Scientist: The target is the abasic site processing protein from Verrucomicrobiota.

Target sequence: MCGRYTWKATHGKKFKKLVKEPEEPPPPSYNRAPGQAHPTISSSSGSVQWQNRHWGNTKSESSSQVFFPINARSETVHEKPIFKDSFFQHRCLIPADGWFEWQVIEGQKYPHHIFSELDETFAFAGIGKTIHQQGSTRNVFSILTRSAPSNLLHIHHRAPVALTETQWEQWLDDKQDENSLLKIMQSTQPAWTVYQVSSRINSTRNNDPDVLIAGKGKQSLLF

Starting minibinder sequence: GAKFYKDKDGLVYVVLENGIVVEVDANLHKKSEAEKEDEYDYLSAEFGMTREDFNQLIDFLRSQ

Predicted starting complex, target first:
Amino acid sequence: MCGRYTWKATHGKKFKKLVKEPEEPPPPSYNRAPGQAHPTISSSSGSVQWQNRHWGNTKSESSSQVFFPINARSETVHEKPIFKDSFFQHRCLIPADGWFEWQVIEGQKYPHHIFSELDETFAFAGIGKTIHQQGSTRNVFSILTRSAPSNLLHIHHRAPVALTETQWEQWLDDKQDENSLLKIMQSTQPAWTVYQVSSRINSTRNNDPDVLIAGKGKQSLLF
Amino acid sequence: GAKFYKDKDGLVYVVLENGIVVEVDANLHKKSEAEKEDEYDYLSAEFGMTREDFNQLIDFLRSQ
């Protein structure tokens, strides 16, 4: 499951065939976490646009607040009532350079950066929701997940669903049928590679490029 | 600690103390020990879930 990711090229040039570059791009971040607002791409009335959305709903301390999870399993998203409208009506793209997972060895946590080996441009498949509470609104998203490929199983058994350029317009098309959406979510994923990074990534306050520097951990000591 | 919910349509989710909501597999309790440890490692590393809370999640799922 993706709980932390990188998106640094906030000018959005990699997506220029899909959407115009934002006039005021947000700052880059190497360490995007739940509960923060992040750039997303969505369609409204046939117009594709950048839209900032909070990753999940993190202010749900009372039973009266609307919950929205940070993740949704692609295998069942189309049938779960909490996700159904978001899946059929409010799909979005989550631009990303890669994501992080923590491998646990003897109770110690070793963060790893996962990225496209062939430098393929991708976005995570997302679903959005507008939450109305007490006269205010919040736009949120969840990241869709699937089974991880075999080369990541030593770290975690789930991965985000990634979509490549040929799939973006279909994913955002409000008239897309269920079977086509299911096939898109089951499509061939980018070739993922993985390496250990330093524990700097553990603090969400560290959002600089140095979080991507290869770290040394218990596995490094075996050489 | 964390709170656990199963809605009427079978969705299982964890509400963490900081308000983050995470969907978990409703059949997690039936998975292999390796798969359950992997989910614990994820929830612990990403969200600070304690072993006690995770054991309560598994017990919650078994009681459903």
């Amino acid at each position: 499951m993706c709980g932390r990711y990188t998106w640094k090229a906030t000018h959005g040039k990699k997506f220029k065939k899909l959407v115009k570059e934002p006039e005021e791009p947000p700052p880059p971040s190497y360490n995007r976490a739940p509960g923060q607002a992040h750039p997303t791409i969505s369609s409204s009335s046939g117009s594709v646009q950048w839209q900032n959305r909070h990753w999940g709903n993190t202010k749900s301390e009372s039973s009266s607040q609307v919950f929205f999870p940070i993740n949704a399993r692609s295998e069942t998203v189309h049938e779960k009532p909490i996700f159904k409208d978001s899946f059929f009506q409010h799909r979005c793209l989550i631009p990303a350079d890669g994501w992080f997972e923590w491998q646990v060895i003897e109770g110690q946590k070793y963060p790893h950066h996962i990225f496209s080996e062939l430098d393929e441009t991708f976005a995570f498949a997302g679903i959005g929701k507008t939450i109305h509470q007490q006269g205010s609104t919040r736009n949120v998203f969840s990241i869709l997940t699937r089974s991880a490929p075999s080369n990541l199983l030593h770290i975690h058994h789930r991965a985000p669903v990634a979509l490549t350029e040929t799939q973006w317009e279909q994913w955002l098309d409000d008239k897309q049928d269920e079977n086509s959406l299911l096939k898109i979510m089951q499509s061939t994923q980018p070739a993922w590679t993985v390496y250990q990074v330093s524990s700097r990534i553990n603090s969400t306050r560290n959002n600089d490029p140095d979080v991507l520097i290869a770290g040394k951990g218990k596995q490094s000591l075996l050489f | 600690g964390a709170k656990f919910y199963k809605d009427k349509d079978g969705l299982v989710y964890v509400v963490l103390e900081n308000g983050i909501v995470v969907e978990v597999d409703a059949n997690l309790h039936k998975k292999s020990e390796a798969e359950k440890e992997d989910e614990y490692d994820y929830l612990s590393a990403e969200f600070g879930m304690t072993r006690e809370d995770f054991n309560q999640l598994i017990d919650f799922l078994r009681s459903q």

Colleague: All structures and binding outcomes here are computed predictions, and none has been measured.

Scientist: The first trial changes binder Tyr42 to Trp and Ala45 to Trp. Is that an upgrade or a downgrade?

Colleague: Neither; a predicted sideways move, so the starting design remains our reference. Trp42 keeps tyrosine's contacts with target Met1 and His156 and adds a hydrogen bond to the Met1 backbone. Trp45 reaches target Val104 as well as Trp102 and Lys109. This face of the binder's first helix seems to accept bigger rings without net benefit.

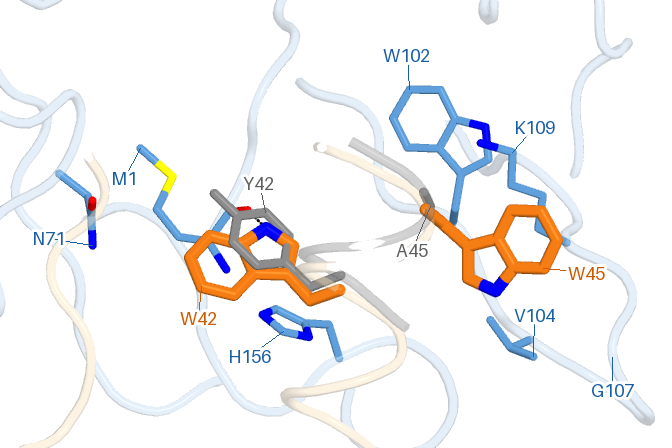
Tyr42 to Trp and Ala45 to Trp near target Met1, Trp102 and His156, with old side chains gray, new ones orange and target residues blue. In every panel, a dashed line is a polar contact in that particular model; some don't hold up in repeat predictions, and the text doesn't count them.

Scientist: How would you tag binder Leu11 to Asp with Ser44 to Phe: better, worse or tie?

Colleague: Better, by prediction, and it becomes the reference. On the second strand, Leu11 lies against target Lys80 and Ile82, whereas Asp11 forms a salt bridge with Lys80. On the helix, Phe44 trades serine's hydrogen bonds to target Lys109 for packing. Pairing opposite charges plausibly helps, but neither substitution can take sole credit.

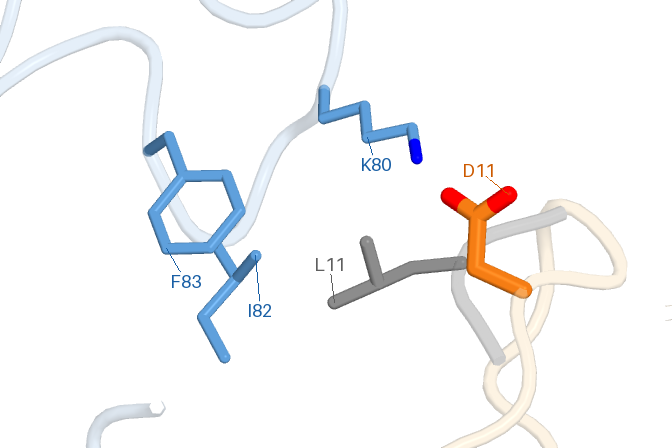
Leu11 to Asp beside target Lys80, Ile82 and Phe83.

Scientist: Following Gly19 to Asn and Ala45 to Val, how does the binder compare with the reference?

Colleague: It is predicted to bind worse. On the third strand, Gly19 only grazes target Asn57 and Thr58, while Asn19 meets Thr58 and Lys59 and hydrogen-bonds to the latter's backbone. Val45 still touches target Trp102 and Lys109, but its backbone hydrogen bond to Lys109 goes and the binder shifts. Either change could be responsible.

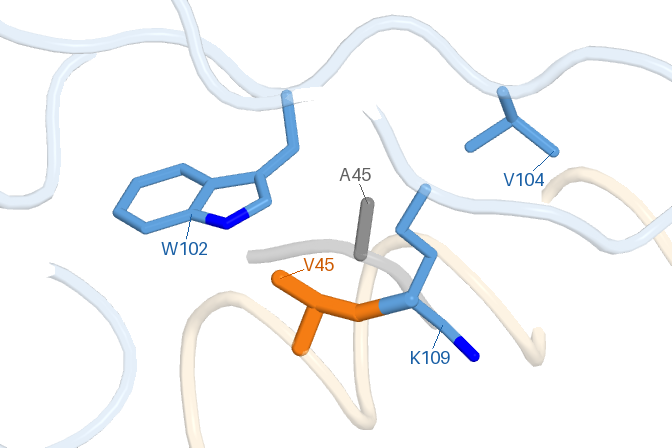
Ala45 to Val beside target Trp102, Val104 and Lys109.

Scientist: Does Asp11 to Glu make a tighter or a looser binder?

Colleague: Neither; predicted affinity about matches the reference, so Asp11 stays. Both acids form a salt bridge with target Lys80, suggesting that charge matters more here than length.

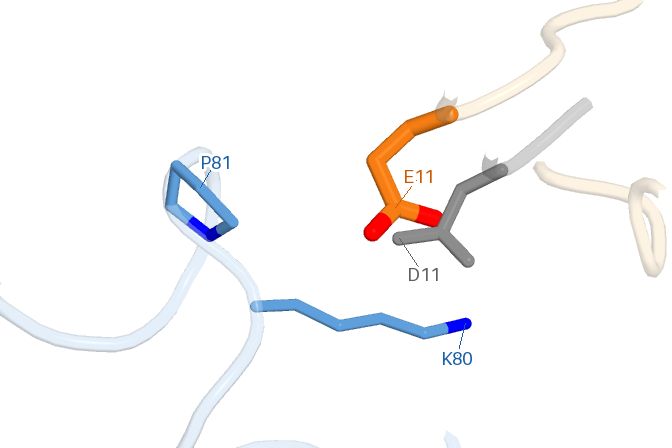
Asp11 to Glu near target Lys80 and Pro81.

Scientist: Is binder Lys8 to Pro with Gly19 to Arg an upgrade or a downgrade?

Colleague: A predicted downgrade. Loop position 8 has no lasting target contact either way, while Arg19 rests on target Thr58, which glycine only brushes. The contacts don't explain the loss, though adding proline and removing glycine both restrict the backbone.

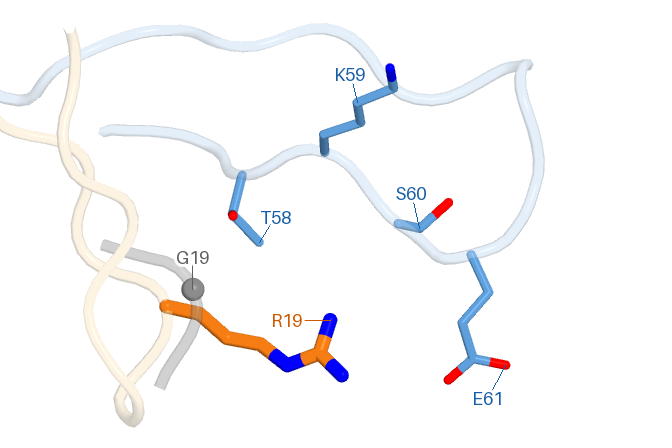
Gly19 to Arg near target Thr58, Lys59, Ser60 and Glu61.

Scientist: Better, worse or tie for binder Val21 to Tyr with Ala45 to Asp?

Colleague: Far worse, with no reliable bound arrangement predicted. In the reference, third-strand Val21 fits against target Phe67 and Pro69 and pairs its backbone with Ile70, while binder Ala45 touches target Trp102. Tyrosine may crowd the strand pairing, or aspartate may be costly to bury beside an aromatic ring.

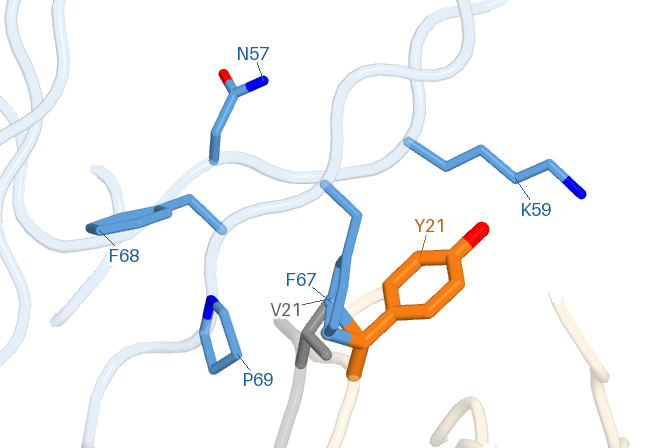
Val21 to Tyr near target Phe67, Phe68 and Pro69.

Scientist: With Ala45 to Ile alone, how does the binder compare?

Colleague: It is expected to bind comparably, so Ala45 stays. Isoleucine keeps the packing against target Trp102 and Lys109 but loses the backbone hydrogen bond. The binder shifts, and its Asp7 and Asp9 pair with target Lys80. A larger hydrophobic residue seems tolerable here.

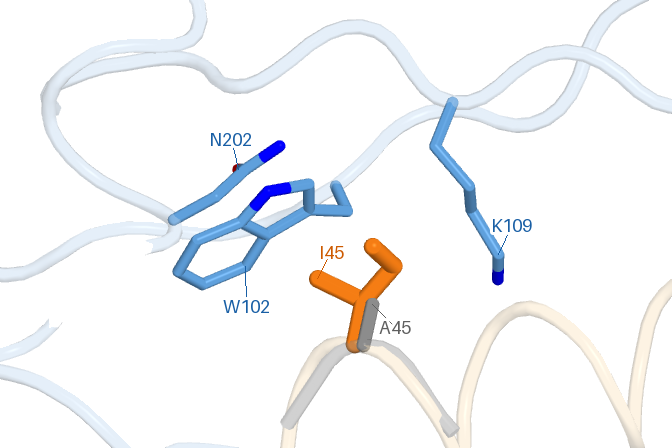
Ala45 to Ile near target Trp102, Lys109 and Asn202, with the old binder laid onto the new pose.

Scientist: Is the binder tighter or looser with Phe47 to Asn?

Colleague: Far looser, according to the prediction, which cannot place it with confidence. Phe47 reaches from the helix to target Ile70. Small, polar asparagine probably cannot replace that hydrophobic contact, and the ring may also support the binder's own fold.

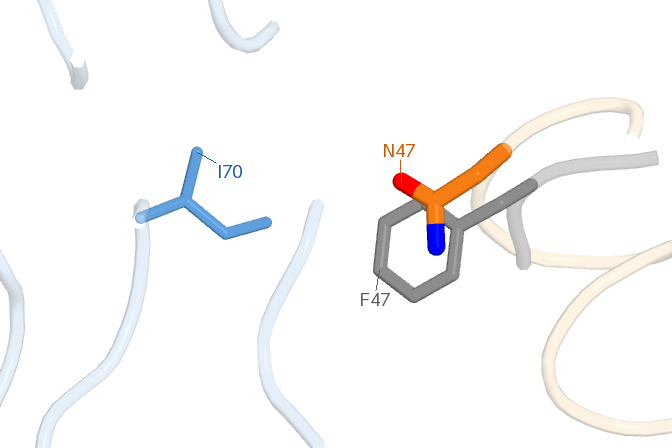
Phe47 to Asn beside target Ile70.

Scientist: Upgrade or downgrade for binder Asp9 to Met with Ala45 to Gln?

Colleague: A large predicted downgrade, leaving no trustworthy pose. In the reference, loop residue Asp9 touches target Pro81, and binder Ala45 meets target Trp102 and Lys109. Removing an acid near target Lys80 could hurt, as could pressing a polar amide against Trp102; this trial cannot separate them.

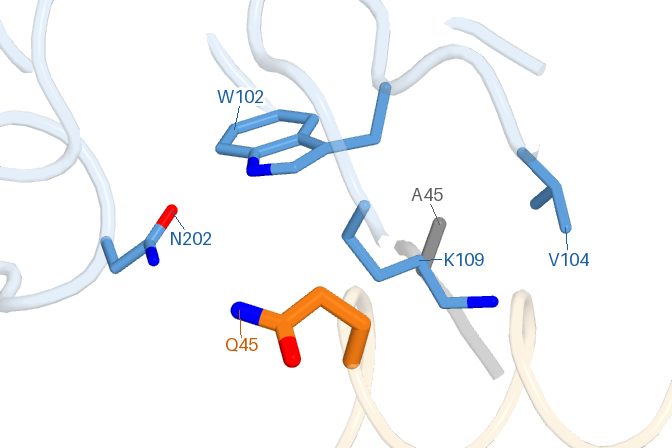
Ala45 to Gln near target Trp102, Val104 and Lys109.

Scientist: Which tag fits binder Glu23 to Trp with Tyr42 to Leu: better, worse or tie?

Colleague: Much worse, and the modelled placement becomes uncertain. Third-strand Glu23 has a salt bridge to target Lys80 that tryptophan cannot make. Leucine lacks the ring that binder Tyr42 lays against target Met1 and His156. Either loss might matter.

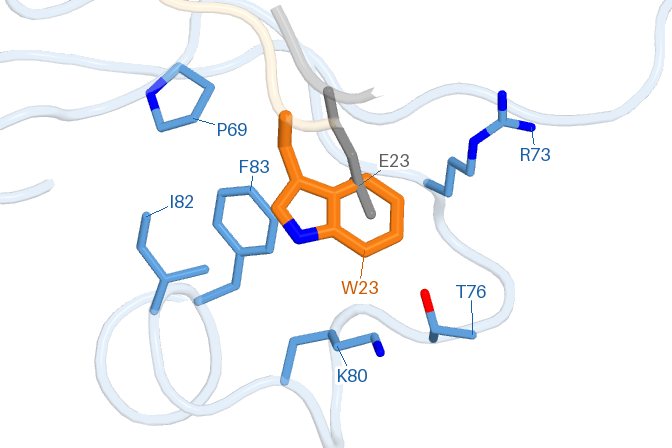
Glu23 to Trp near target Arg73, Lys80 and Phe83.

Scientist: After Val21 to Ile and Glu39 to Asp, how does the binder compare?

Colleague: It is predicted to bind worse. Ile21 retains valine's contacts with target Phe67, Pro69 and Ile70, and helix position 39 only skims target His157 with either acid. The contacts offer no clear explanation.

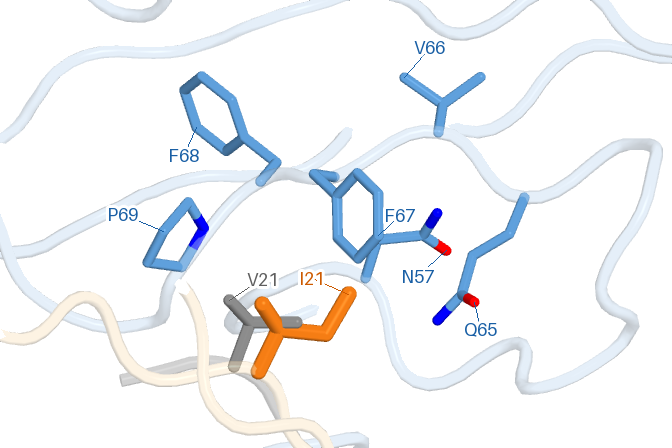
Val21 to Ile near target Phe67, Phe68 and Pro69.

Scientist: Tighter or looser with binder Lys8 to Asn?

Colleague: Neither; computed affinity is about the same, and the reference stands. Neither residue holds a steady contact with the target. Binder Tyr5 loses its contact with target Phe67 at little apparent cost.

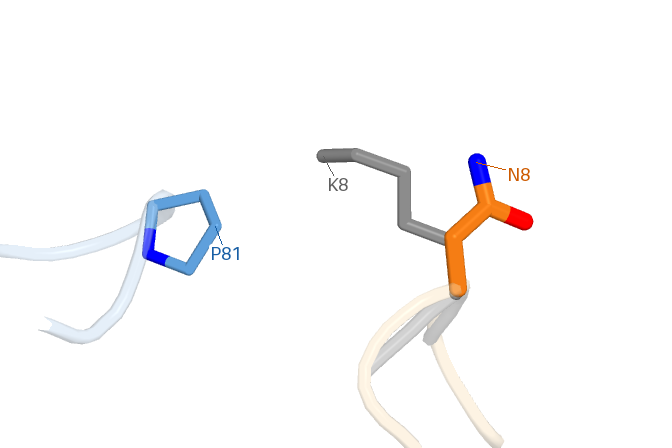
Lys8 to Asn, shown with target Pro81.

Scientist: Is binder Phe44 to Leu with Glu46 to Val an upgrade or a downgrade?

Colleague: A large predicted upgrade, and the new reference. Helix residue Glu46 touches target Trp102 but sits near the like charge of Glu101. Valine keeps the packing without that charge, while binder Leu44 largely withdraws from target Lys109. The binder shifts, gaining salt bridges from Asp7 and Asp9 to target Lys80, and from Asp11 to target Arg73. Those also appear in the Ala45 to Ile tie, so relief of repulsion seems the likelier explanation, although neither substitution is tested alone.

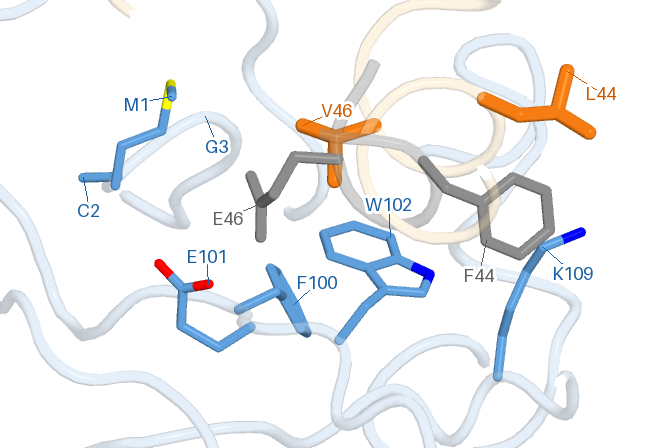
Glu46 to Val and Phe44 to Leu near target Glu101, Trp102 and Lys109.

Scientist: Better, worse or tie for binder Tyr42 to Glu?

Colleague: Worse, by prediction. Tyr42 now hydrogen-bonds to target Glu101 and the Met1 backbone, and nestles against Trp102, Val104 and His156. Glutamate makes a hydrogen bond to His156 but gives up that packing and puts negative charge beside Glu101. Both effects probably contribute.

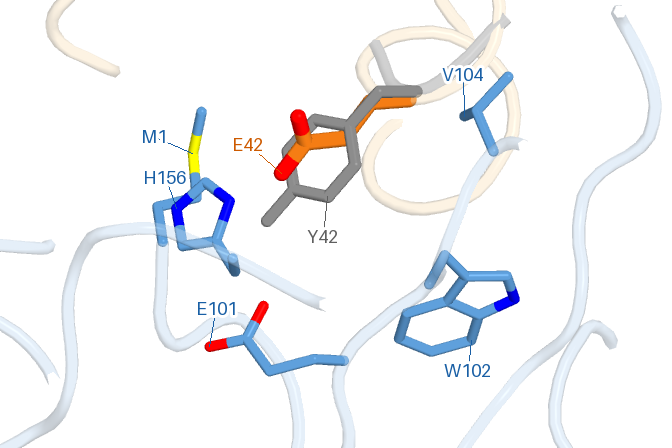
Tyr42 to Glu near target Met1, Glu101, Trp102 and His156.

Scientist: Following Tyr13 to Glu and Val15 to Leu, how does the binder fare?

Colleague: It is expected to bind far worse, and no convincing complex emerges. On the second strand, Tyr13 covers target Phe67 and Pro69, while Val15 touches target Gln65 and Phe67. An acid likely suits this hydrophobic patch poorly, though the larger leucine could also interfere.

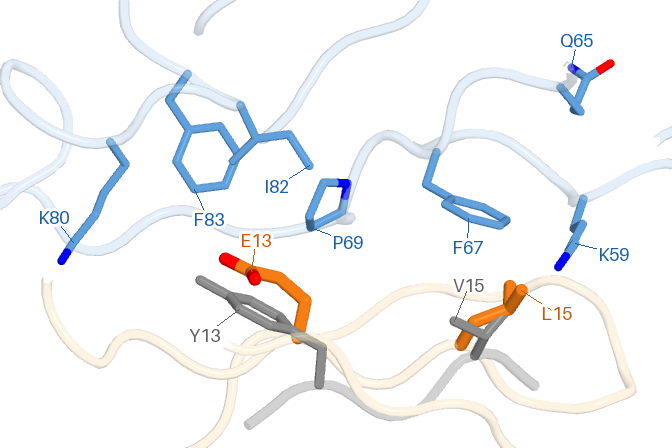
Tyr13 to Glu and Val15 to Leu near target Gln65, Phe67 and Pro69.

Scientist: Does Asp41 to Val give a tighter or a looser binder?

Colleague: Tighter in the prediction, so it becomes the reference. On the helix, Asp41 touches target Val104, Gly107 and Lys109; valine keeps the Val104 and Gly107 contacts. Binder Tyr42 also gains a hydrogen bond to target His156. A nonpolar side chain probably suits Val104 better than an acid that must shed water to sit there.

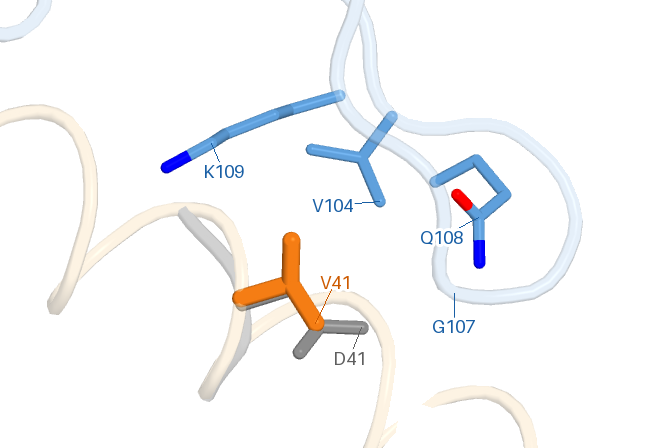
Asp41 to Val near target Val104, Gly107 and Lys109.

Scientist: Is binder Asp38 to Ser with Ala45 to Val an upgrade or a downgrade?

Colleague: A large predicted downgrade. On the helix, Ser38 still touches target Val104, but swaps aspartate's hydrogen bond to the Gly107 backbone for one from its own backbone to Lys109. Val45 reaches target Asn202 as well as Trp102, and binder Tyr42 loses its hold on target Glu101. That rearrangement may be the cost, but it cannot be assigned to either substitution.

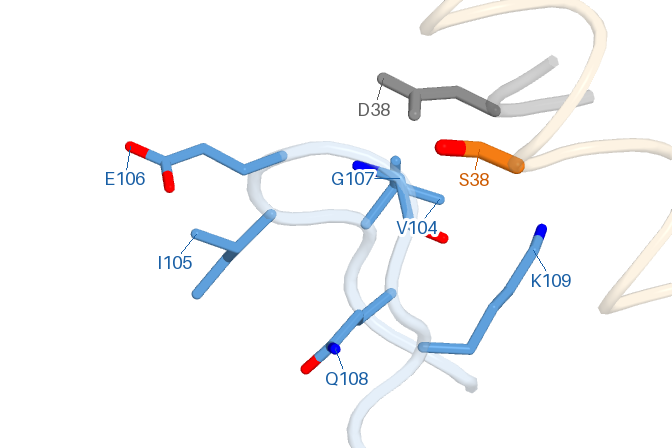
Asp38 to Ser near target Val104, Gly107 and Lys109.

Scientist: Which design is best overall?

Colleague: The one carrying Leu11 to Asp, Asp41 to Val, Ser44 to Leu and Glu46 to Val. It is predicted to bind far better than the start, with a confidently modelled interface.

Its sequence: GAKFYKDKDGDVYVVLENGIVVEVDANLHKKSEAEKEDEYVYLLAVFGMTREDFNQLIDFLRSQ

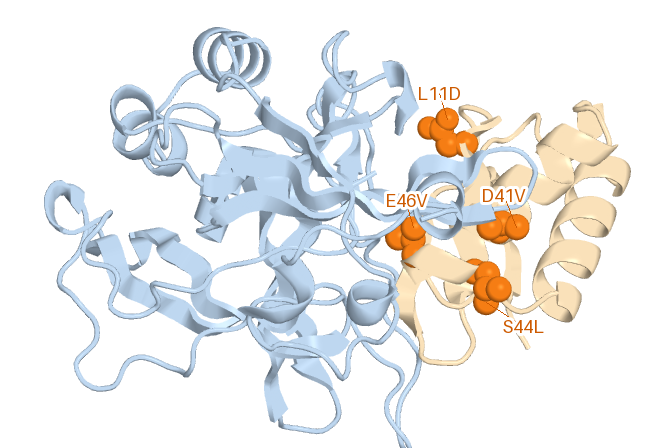
The final complex, with the target pale blue, the binder pale orange and side chains that differ from the start as orange spheres.

Scientist: What does this target want from a binder?

Colleague: Along the binder's strands, the predictions favor Tyr13, Val15 and Val21 over the target's hydrophobic Phe67 and Pro69 patch, with backbone pairing to Ile70. Acids at binder positions 7, 9, 11 and 23 complement target Arg73 and Lys80, and either Asp or Glu serves at 11.

On the helix, they favor small hydrophobic residues at 41 and 46, facing target Val104 and Trp102, an aromatic ring at 42 by target Met1 and His156, and Phe47 against target Ile70. Alanine suffices at binder position 45.

They argue against acids near target Glu101 and against trading the binder's interface rings for small polar or charged groups. Replacing binder Gly19, enlarging Val21, or putting Val, Asp or Gln at 45 also looks unfavorable, though that evidence comes only from paired substitutions.